Our target was a DUF1684 domain-containing protein from a Candidatus Heimdallarchaeota archaeon, possibly just one domain of it.

Target sequence: MSYEEEIMNWRQNRERNLNEGIMIGDMLWSPVPEDERKNLKLNFFPIDANYKFDAKITLLESKKERTFSKEDGTPSDPFLETGYVEFKHKNENIRLFFVFDEQTNGYYIAFRDSTCGKESYPNGRLLLIENVDQETIILDFNKAFNFACAYNETLSCPVTPPDNWLSFTIEAGEKVFK

Starting minibinder: MKPYSEMTREEKREAFFRLLRKTGIGPGQFSSAAARLIKKARNGELDLDFSPEQQERIEEALR

Backbone model:
Amino acid sequence: MSYEEEIMNWRQNRERNLNEGIMIGDMLWSPVPEDERKNLKLNFFPIDANYKFDAKITLLESKKERTFSKEDGTPSDPFLETGYVEFKHKNENIRLFFVFDEQTNGYYIAFRDSTCGKESYPNGRLLLIENVDQETIILDFNKAFNFACAYNETLSCPVTPPDNWLSFTIEAGEKVFK
Amino acid sequence: MKPYSEMTREEKREAFFRLLRKTGIGPGQFSSAAARLIKKARNGELDLDFSPEQQERIEEALR
């Protein structure tokens, strides 16, 4: 399977899961309001392999609880700040922190780049990361996705922390949803 | 990935959490009803023996 086919399959699966919902027990669930699901069409930047990086993982010696402000001004539930990733971009070392979410048993990076509020969702985007017990991972921004709040205005999501605000553009992954 | 019907109980439980991660919802974004079912799955209390039609939907979503 080519890289382009891999990303297109990922995009198609994401779009299908949002439109159709996923099985949670006997419930078929999606963050997208039921009356909007059948015609949801996501927007993406062109696939660009230059936004796929080899990144070094560093785990914190002591994981710590951290809360973030939500869009509605209230504090989030605590997340477990677990480590950071580092990669090279135009000869600069870039660092992004990641958290563990107990609800999904998953590790995520929330980031905000210079496309936010223009081509991409204003409050930032997410990356799912795996294999955090390894020294290096693939960090592929072509798989960056929107917070659920981009699809459902009744939700209130955490705001990407300033630690993870990038001063340059990441022209890869999901764009603003109309 | 092996067919869902061939998975062990633990493999089915891991598939459930993999499915949650693949939806791209992000932390803390589930409805109260969904959150209760997720808690049951974490505690080993959720029935994961789905119909063949439901199993196909799960396998497709994980692809």

Every structure here, and every effect of a sequence change, was computed rather than measured.

## T23W and G24V

The first mutant, T23W with G24V, was predicted to engage the target far less strongly than its parent, the starting design. Binder T23 and G24, where the first helix gives way to a loop, had both made backbone hydrogen bonds to target R14, and T23 had rested against target I22. With the larger side chains, the model found no convincing placement for the binder. Crowding was a plausible cause, though we could not assign it to either substitution.

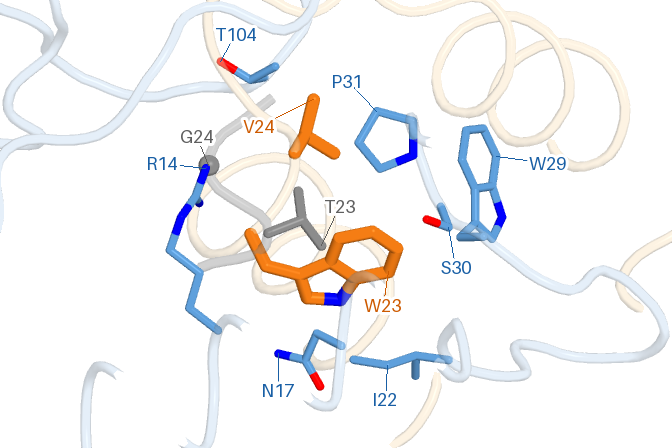
T23W and G24V near target R14, N17, I22 and W29, with old side chains in gray, new ones in orange and target residues in blue. The close-ups each come from a single predicted structure, whose polar contacts are dashed; the text follows the consensus of the predictions, so the two can differ.

## F16G and F50S

Predicted affinity following F16G and F50S turned out lower. Binder F16 had covered target I24, and F50 had leaned on target M23. Glycine kept no lasting contact, and serine only grazed target M23 and G25. Binder L48 now reached target I24, but that apparently did not make up for removing the rings from this nonpolar stretch. Glycine may also have weakened the first helix.

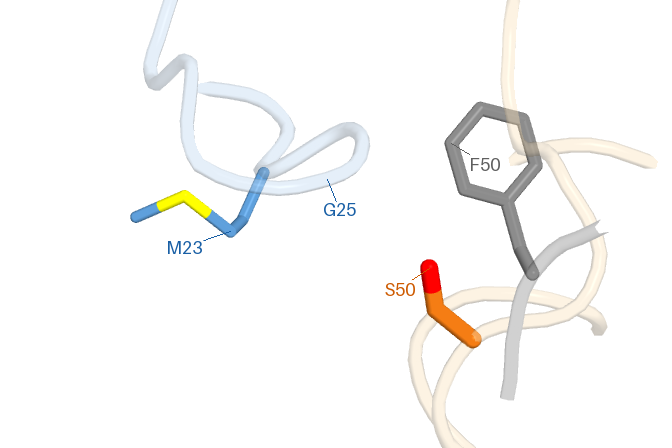
F50S beside target M23 and G25.

## R42E and L46F

The modeled complex suggested that R42E with L46F loosened binding relative to the parent. Binder R42 had donated a hydrogen bond to the backbone of target E102, and L46 had sat against target G25. The mutant could not be placed reliably, so we had no new contacts to read. Glutamate cannot replace that donor and might be repelled by target E102, but the bulkier F46 could also have been responsible.

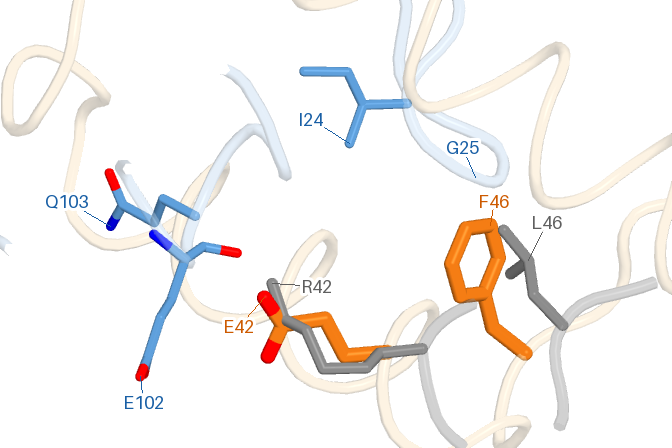
R42E and L46F with target I24, G25, E102 and Q103.

## F30L

The F30L mutant was predicted to engage the target less strongly than the parent did. In the binder's loop, F30 had spanned target I24, W29, Q103 and T104. Leucine kept W29 and Q103 but let go of I24 and T104, and binder F50 slipped off target M23. A new backbone hydrogen bond from binder I25 to target Y108 did not compensate. This site seemed to need the breadth of a ring as well as a nonpolar surface.

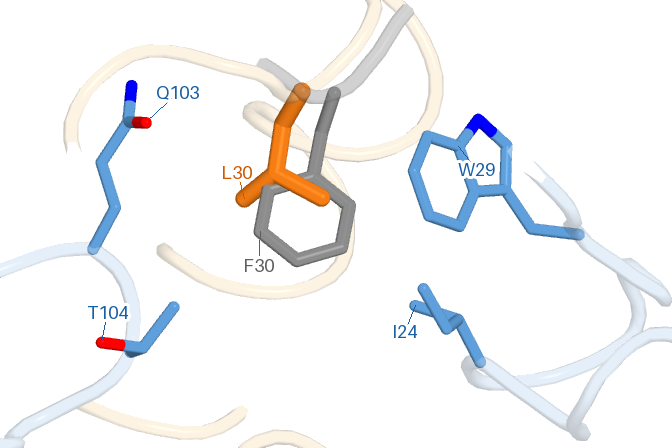
F30L among target I24, W29, Q103 and T104.

## A33E and Q54F

Computed affinity following A33E and Q54F turned out higher, and this mutant became the parent. In the second helix, binder A33 had hardly reached target M27, whereas glutamate lay against it, presumably through its methylene groups. In the third helix, binder Q54 had touched target M23, and phenylalanine extended that contact to I22. Both substitutions put more carbon against nonpolar target side chains. That offered a reasonable explanation, although we could not divide the credit.

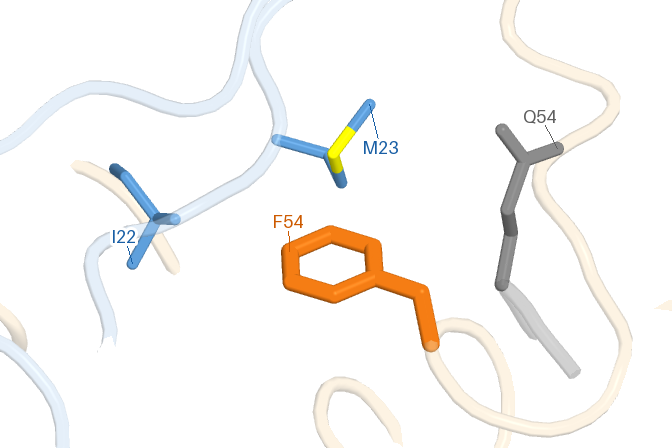
Q54F beside target I22 and M23.

## F30Y

The modeled complex suggested that F30Y left binding about where the new parent had it. Tyrosine at binder position 30 kept contact with target I24 and W29, though not with Q103 and T104. Now recall that leucine had lost I24 and fared worse. Together, the two mutants pointed to an aromatic ring bridging target I24 and W29 as the important feature. We kept phenylalanine.

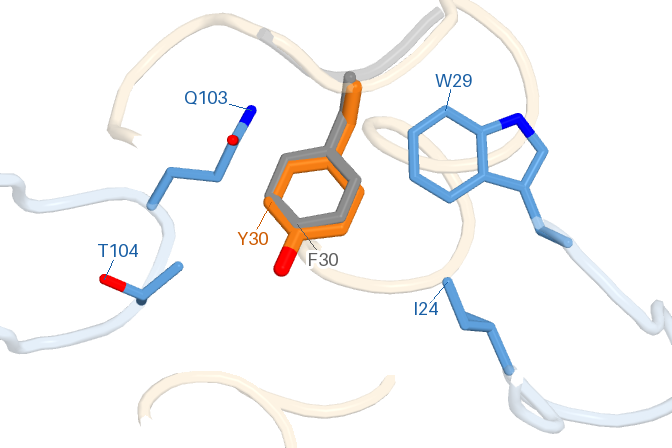
F30Y among target I24, W29, Q103 and T104.

## A61I

The A61I mutant was predicted to engage the target more strongly than the parent did, and we carried it forward. Binder A61, late in the third helix, had made no consistent contact, and isoleucine only brushed target N13 and N17. That hardly explained the gain. Elsewhere, binder R42 settled against target Q103 and hydrogen-bonded to its backbone, so the effect may have been indirect.

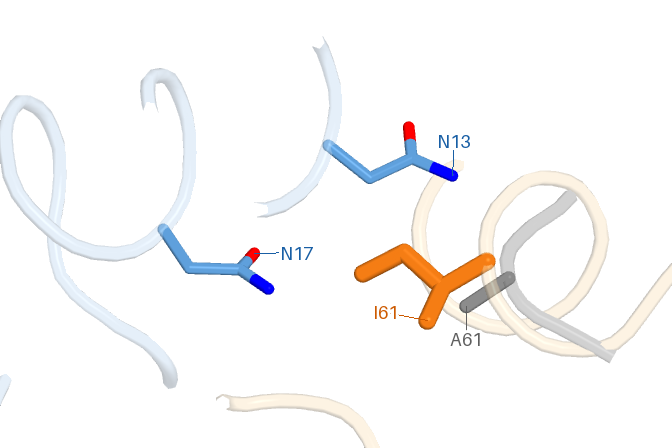
A61I near target N13 and N17.

## Q29R

Predicted affinity following Q29R was essentially unchanged. Binder Q29, in the loop, had touched target F147, A148 and C157 and hydrogen-bonded to the A148 backbone. Arginine kept C157 and bonded to the backbone of target S156 instead, while bringing its positive charge close to target K70. It looked like an even trade, and the parent stayed.

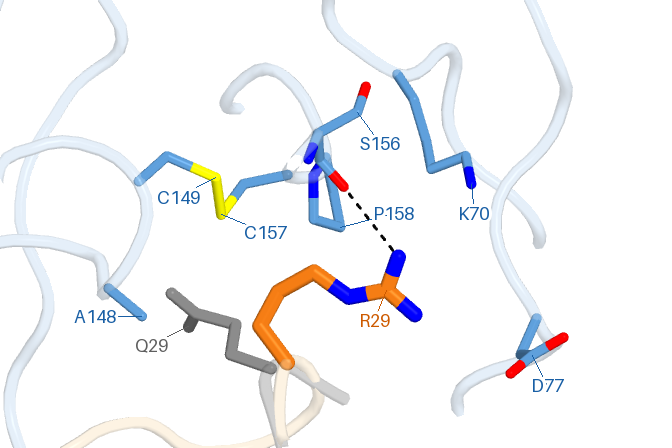
Q29R with target K70, A148, S156 and C157.

## G24L

The modeled complex suggested that G24L greatly loosened binding. Binder G24 had offered its backbone to target R14, and with leucine there the prediction produced no trustworthy arrangement. This time the substitution stood alone, so we could pin the loss on position 24. Glycine takes little room and allows backbone angles that other residues resist, and either property might have mattered at this helix exit.

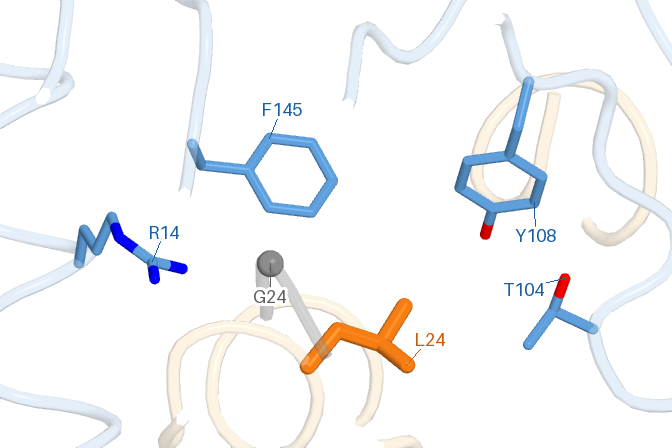
G24L, with the mutant laid onto the parent's pose, near target R14, T104, Y108 and F145.

## I38S and I61N

The mutant carrying I38S and I61N was predicted to engage the target far less strongly than the parent did. Binder I38, in the second helix, had pressed against target I24 and Q103. Serine hydrogen-bonded to the Q103 backbone but gave up that nonpolar contact, and N61 lost even the light touch of I61. The bond from binder G24 to target R14 also disappeared. Uncovering target I24 was a likely cost, though the pairing left that unproven.

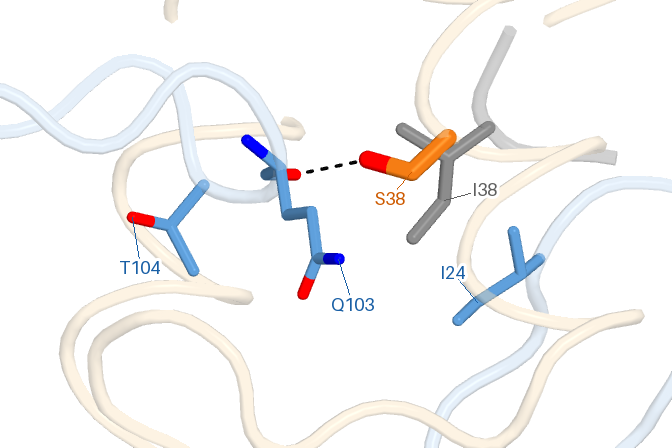
I38S with target I24, Q103 and T104.

## K22R

Computed affinity following K22R turned out higher, giving us a new parent. Binder K22, near the end of the first helix, had only skimmed target N17 and E130. Arginine formed a salt bridge with E130. Notice that the charge stayed the same. The benefit probably came from the longer reach of arginine and its flat guanidinium group, which pairs well with a carboxylate.

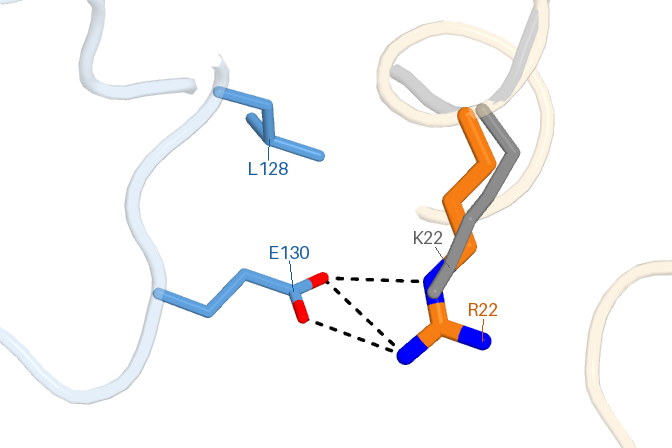
K22R beside target L128 and E130.

## L19F and G28V

The modeled complex suggested that L19F with G28V made no appreciable difference to binding. Binder L19 had lacked a stable contact in this parent, and phenylalanine reached target I22. In the loop, G28 had lightly touched target F79, D101 and Q103, while valine met P158. But neighboring binder P27 left target F79, and Q29 lost both F147 and its hydrogen bond to A148. Gains and losses seemed to cancel, and neither substitution was kept.

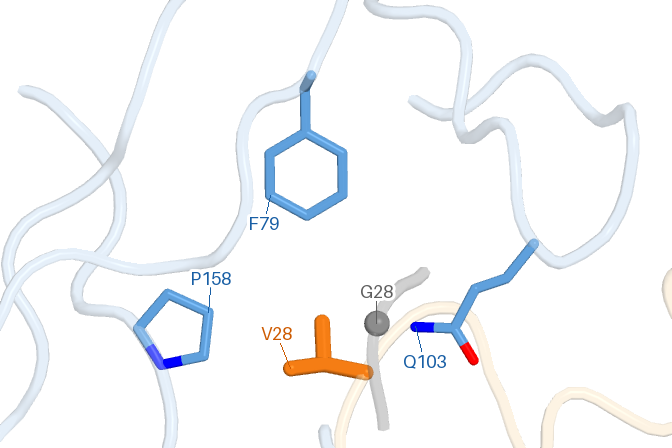
G28V with target F79, Q103 and P158.

## L20F and F30L

The mutant combining L20F and F30L was predicted to engage the target much less strongly than the parent did. Binder L20 had made only glancing contacts, and phenylalanine there lay against target I22 and T104. Leucine at binder position 30 again lost target I24, while binder S31 lost its packing against target W29. So a ring added in the first helix did not rescue the one removed from the loop. Whether L20F did harm of its own remained open.

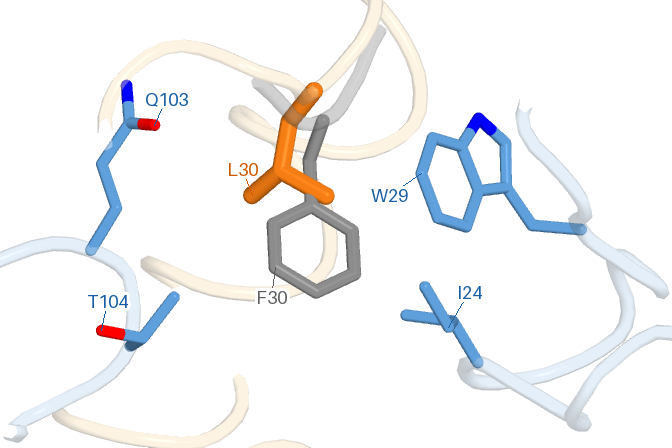
F30L among target I24, W29, Q103 and T104.

## K40R

Predicted affinity following K40R came out about the same, and the parent stood. Neither lysine nor arginine at this position in the binder's second helix held any contact with the target. The same exchange had helped at position 22, but there an acidic partner had been within reach.

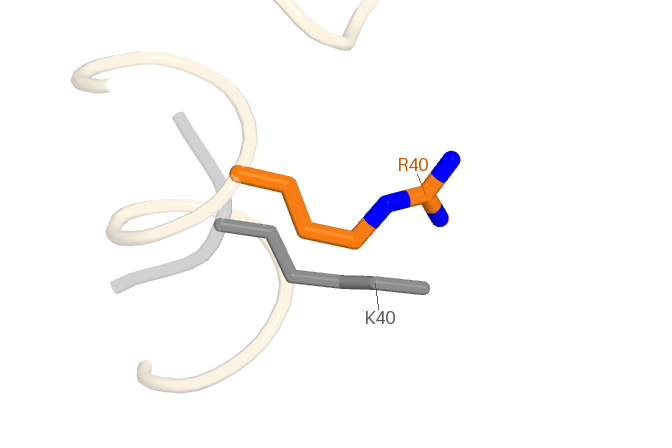
K40R, with no target residue close enough to be drawn.

## P27A and Q29R

The modeled complex suggested that P27A with Q29R tightened binding, and both entered the parent. Binder P27 had nestled against target F79, D101, Y108 and L126. Alanine instead met target F145 and made a backbone-to-backbone hydrogen bond with A148. Binder R29 gave up the glutamine's contacts with target F147 and A148 and lay against L155, again close to K70.

Q29R alone had been neutral in an earlier parent, which pointed to P27A or to the combination. Replacing proline frees a backbone NH and relaxes the chain, and that may have let the loop find a better seat.

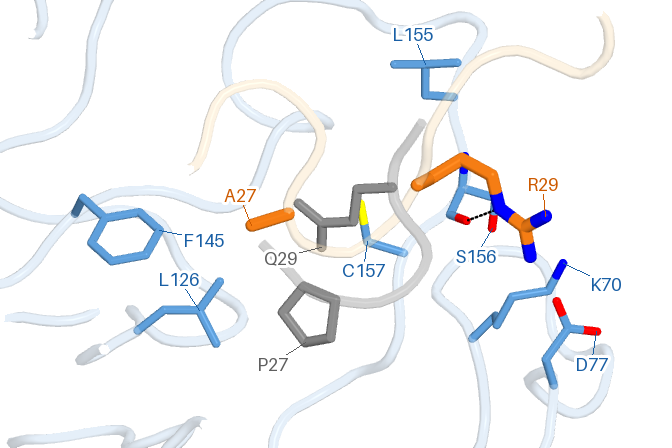
P27A and Q29R with target K70, L126, F145 and L155.

## R21L

The R21L mutant was predicted to engage the target about as strongly as the parent did. Binder R21, in the first helix, had hydrogen-bonded to the backbones of target T104 and N105 and stretched across G106 and L128. Leucine lost those bonds, kept G106 and L128, and added target Y108. Nonpolar contact apparently could stand in for the polar bonds here, but with no gain we kept arginine.

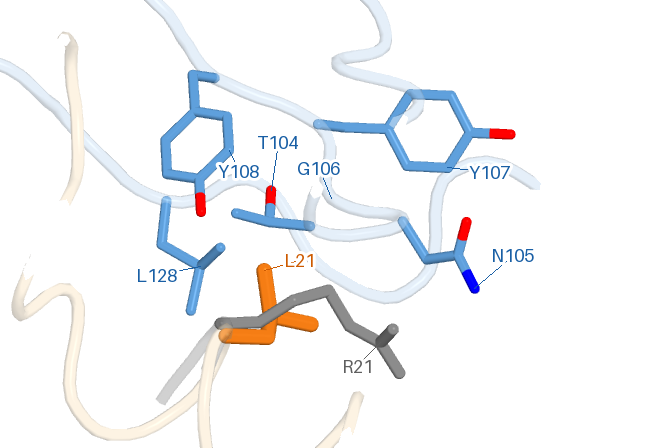
R21L with target T104, N105, G106, Y108 and L128.

## I25E

Computed affinity following I25E turned out far lower. In the parent's loop, I25 had been surrounded by target N17, L18, G21, I22, W29, S30 and P31. Of these, glutamate retained only P31, and binder A27 lost its backbone bond to target A148. A carboxylate is costly to bury in such a largely nonpolar pocket, so it probably withdrew and disturbed the rest of the loop.

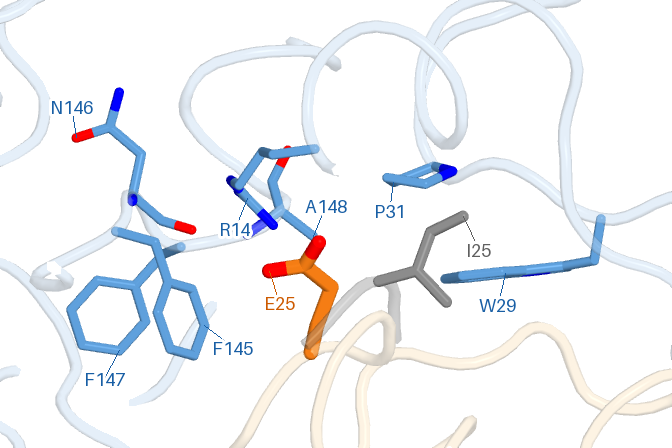
I25E, with the parent binder laid onto the mutant's pose, near target R14, W29, P31 and F145.

## G24W and R42D

The modeled complex suggested that G24W with R42D loosened binding severely. Binder G24 had only lightly touched target R14 and F145, whereas tryptophan lay against Y108, L126 and F145. Binder R42 had bonded to the backbones of target E102 and Q103, and aspartate lost both, merely grazing N105. Either substitution could have done the damage. Still, every mutant lacking G24 had fared much worse, even this one with its added aromatic contacts, and we kept the parent.

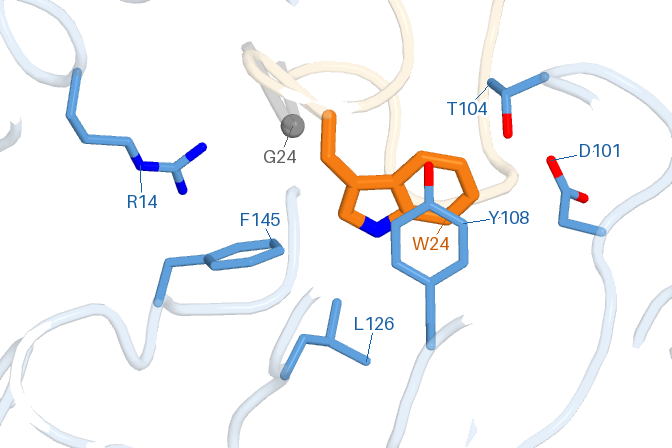
G24W with target R14, Y108, L126 and F145.

## What the predictions favored

The best design carried K22R, P27A, Q29R, A33E, Q54F and A61I, and was predicted to bind far more strongly than the start, with a confidently modeled interface.

Final minibinder: MKPYSEMTREEKREAFFRLLRRTGIGAGRFSSEAARLIKKARNGELDLDFSPEFQERIEEILR

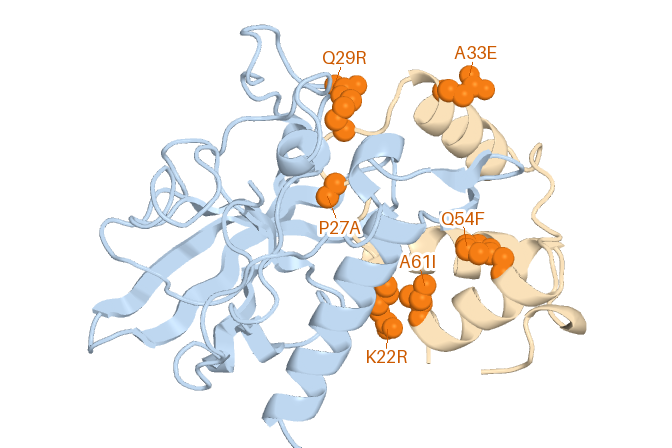
The whole final complex, with the target in pale blue, the binder in pale orange and side chains that differ from the start as orange spheres.

So what did this target want? The clearest preferences lay in the binder's loop: glycine at 24, a nonpolar residue such as isoleucine at 25 to fill the pocket by target L18, I22 and W29, and an aromatic ring at 30 across target I24 and W29. Alanine at 27, alongside arginine at 29, was also favored.

Around the loop, the predictions favored nonpolar cover for the target strand from I22 to M27, supplied by binder F16, I38, F50 and F54 and the side-chain stem of E33. That evidence came from paired substitutions and was less specific. Isoleucine at binder position 61 helped for less obvious reasons.

Among polar contacts, the predictions favored arginine at binder position 22, facing target E130. Arginine at 42, donating to the backbone of target E102 and Q103, looked worth keeping, while binder position 21 accepted leucine and position 40 took either lysine or arginine.

The changes they disfavored were a bulky side chain at binder position 24, an acid at 25 and leucine at 30. With less certainty, they also argued against an acid at 42 and against small or polar replacements for the residues covering target M23 and I24.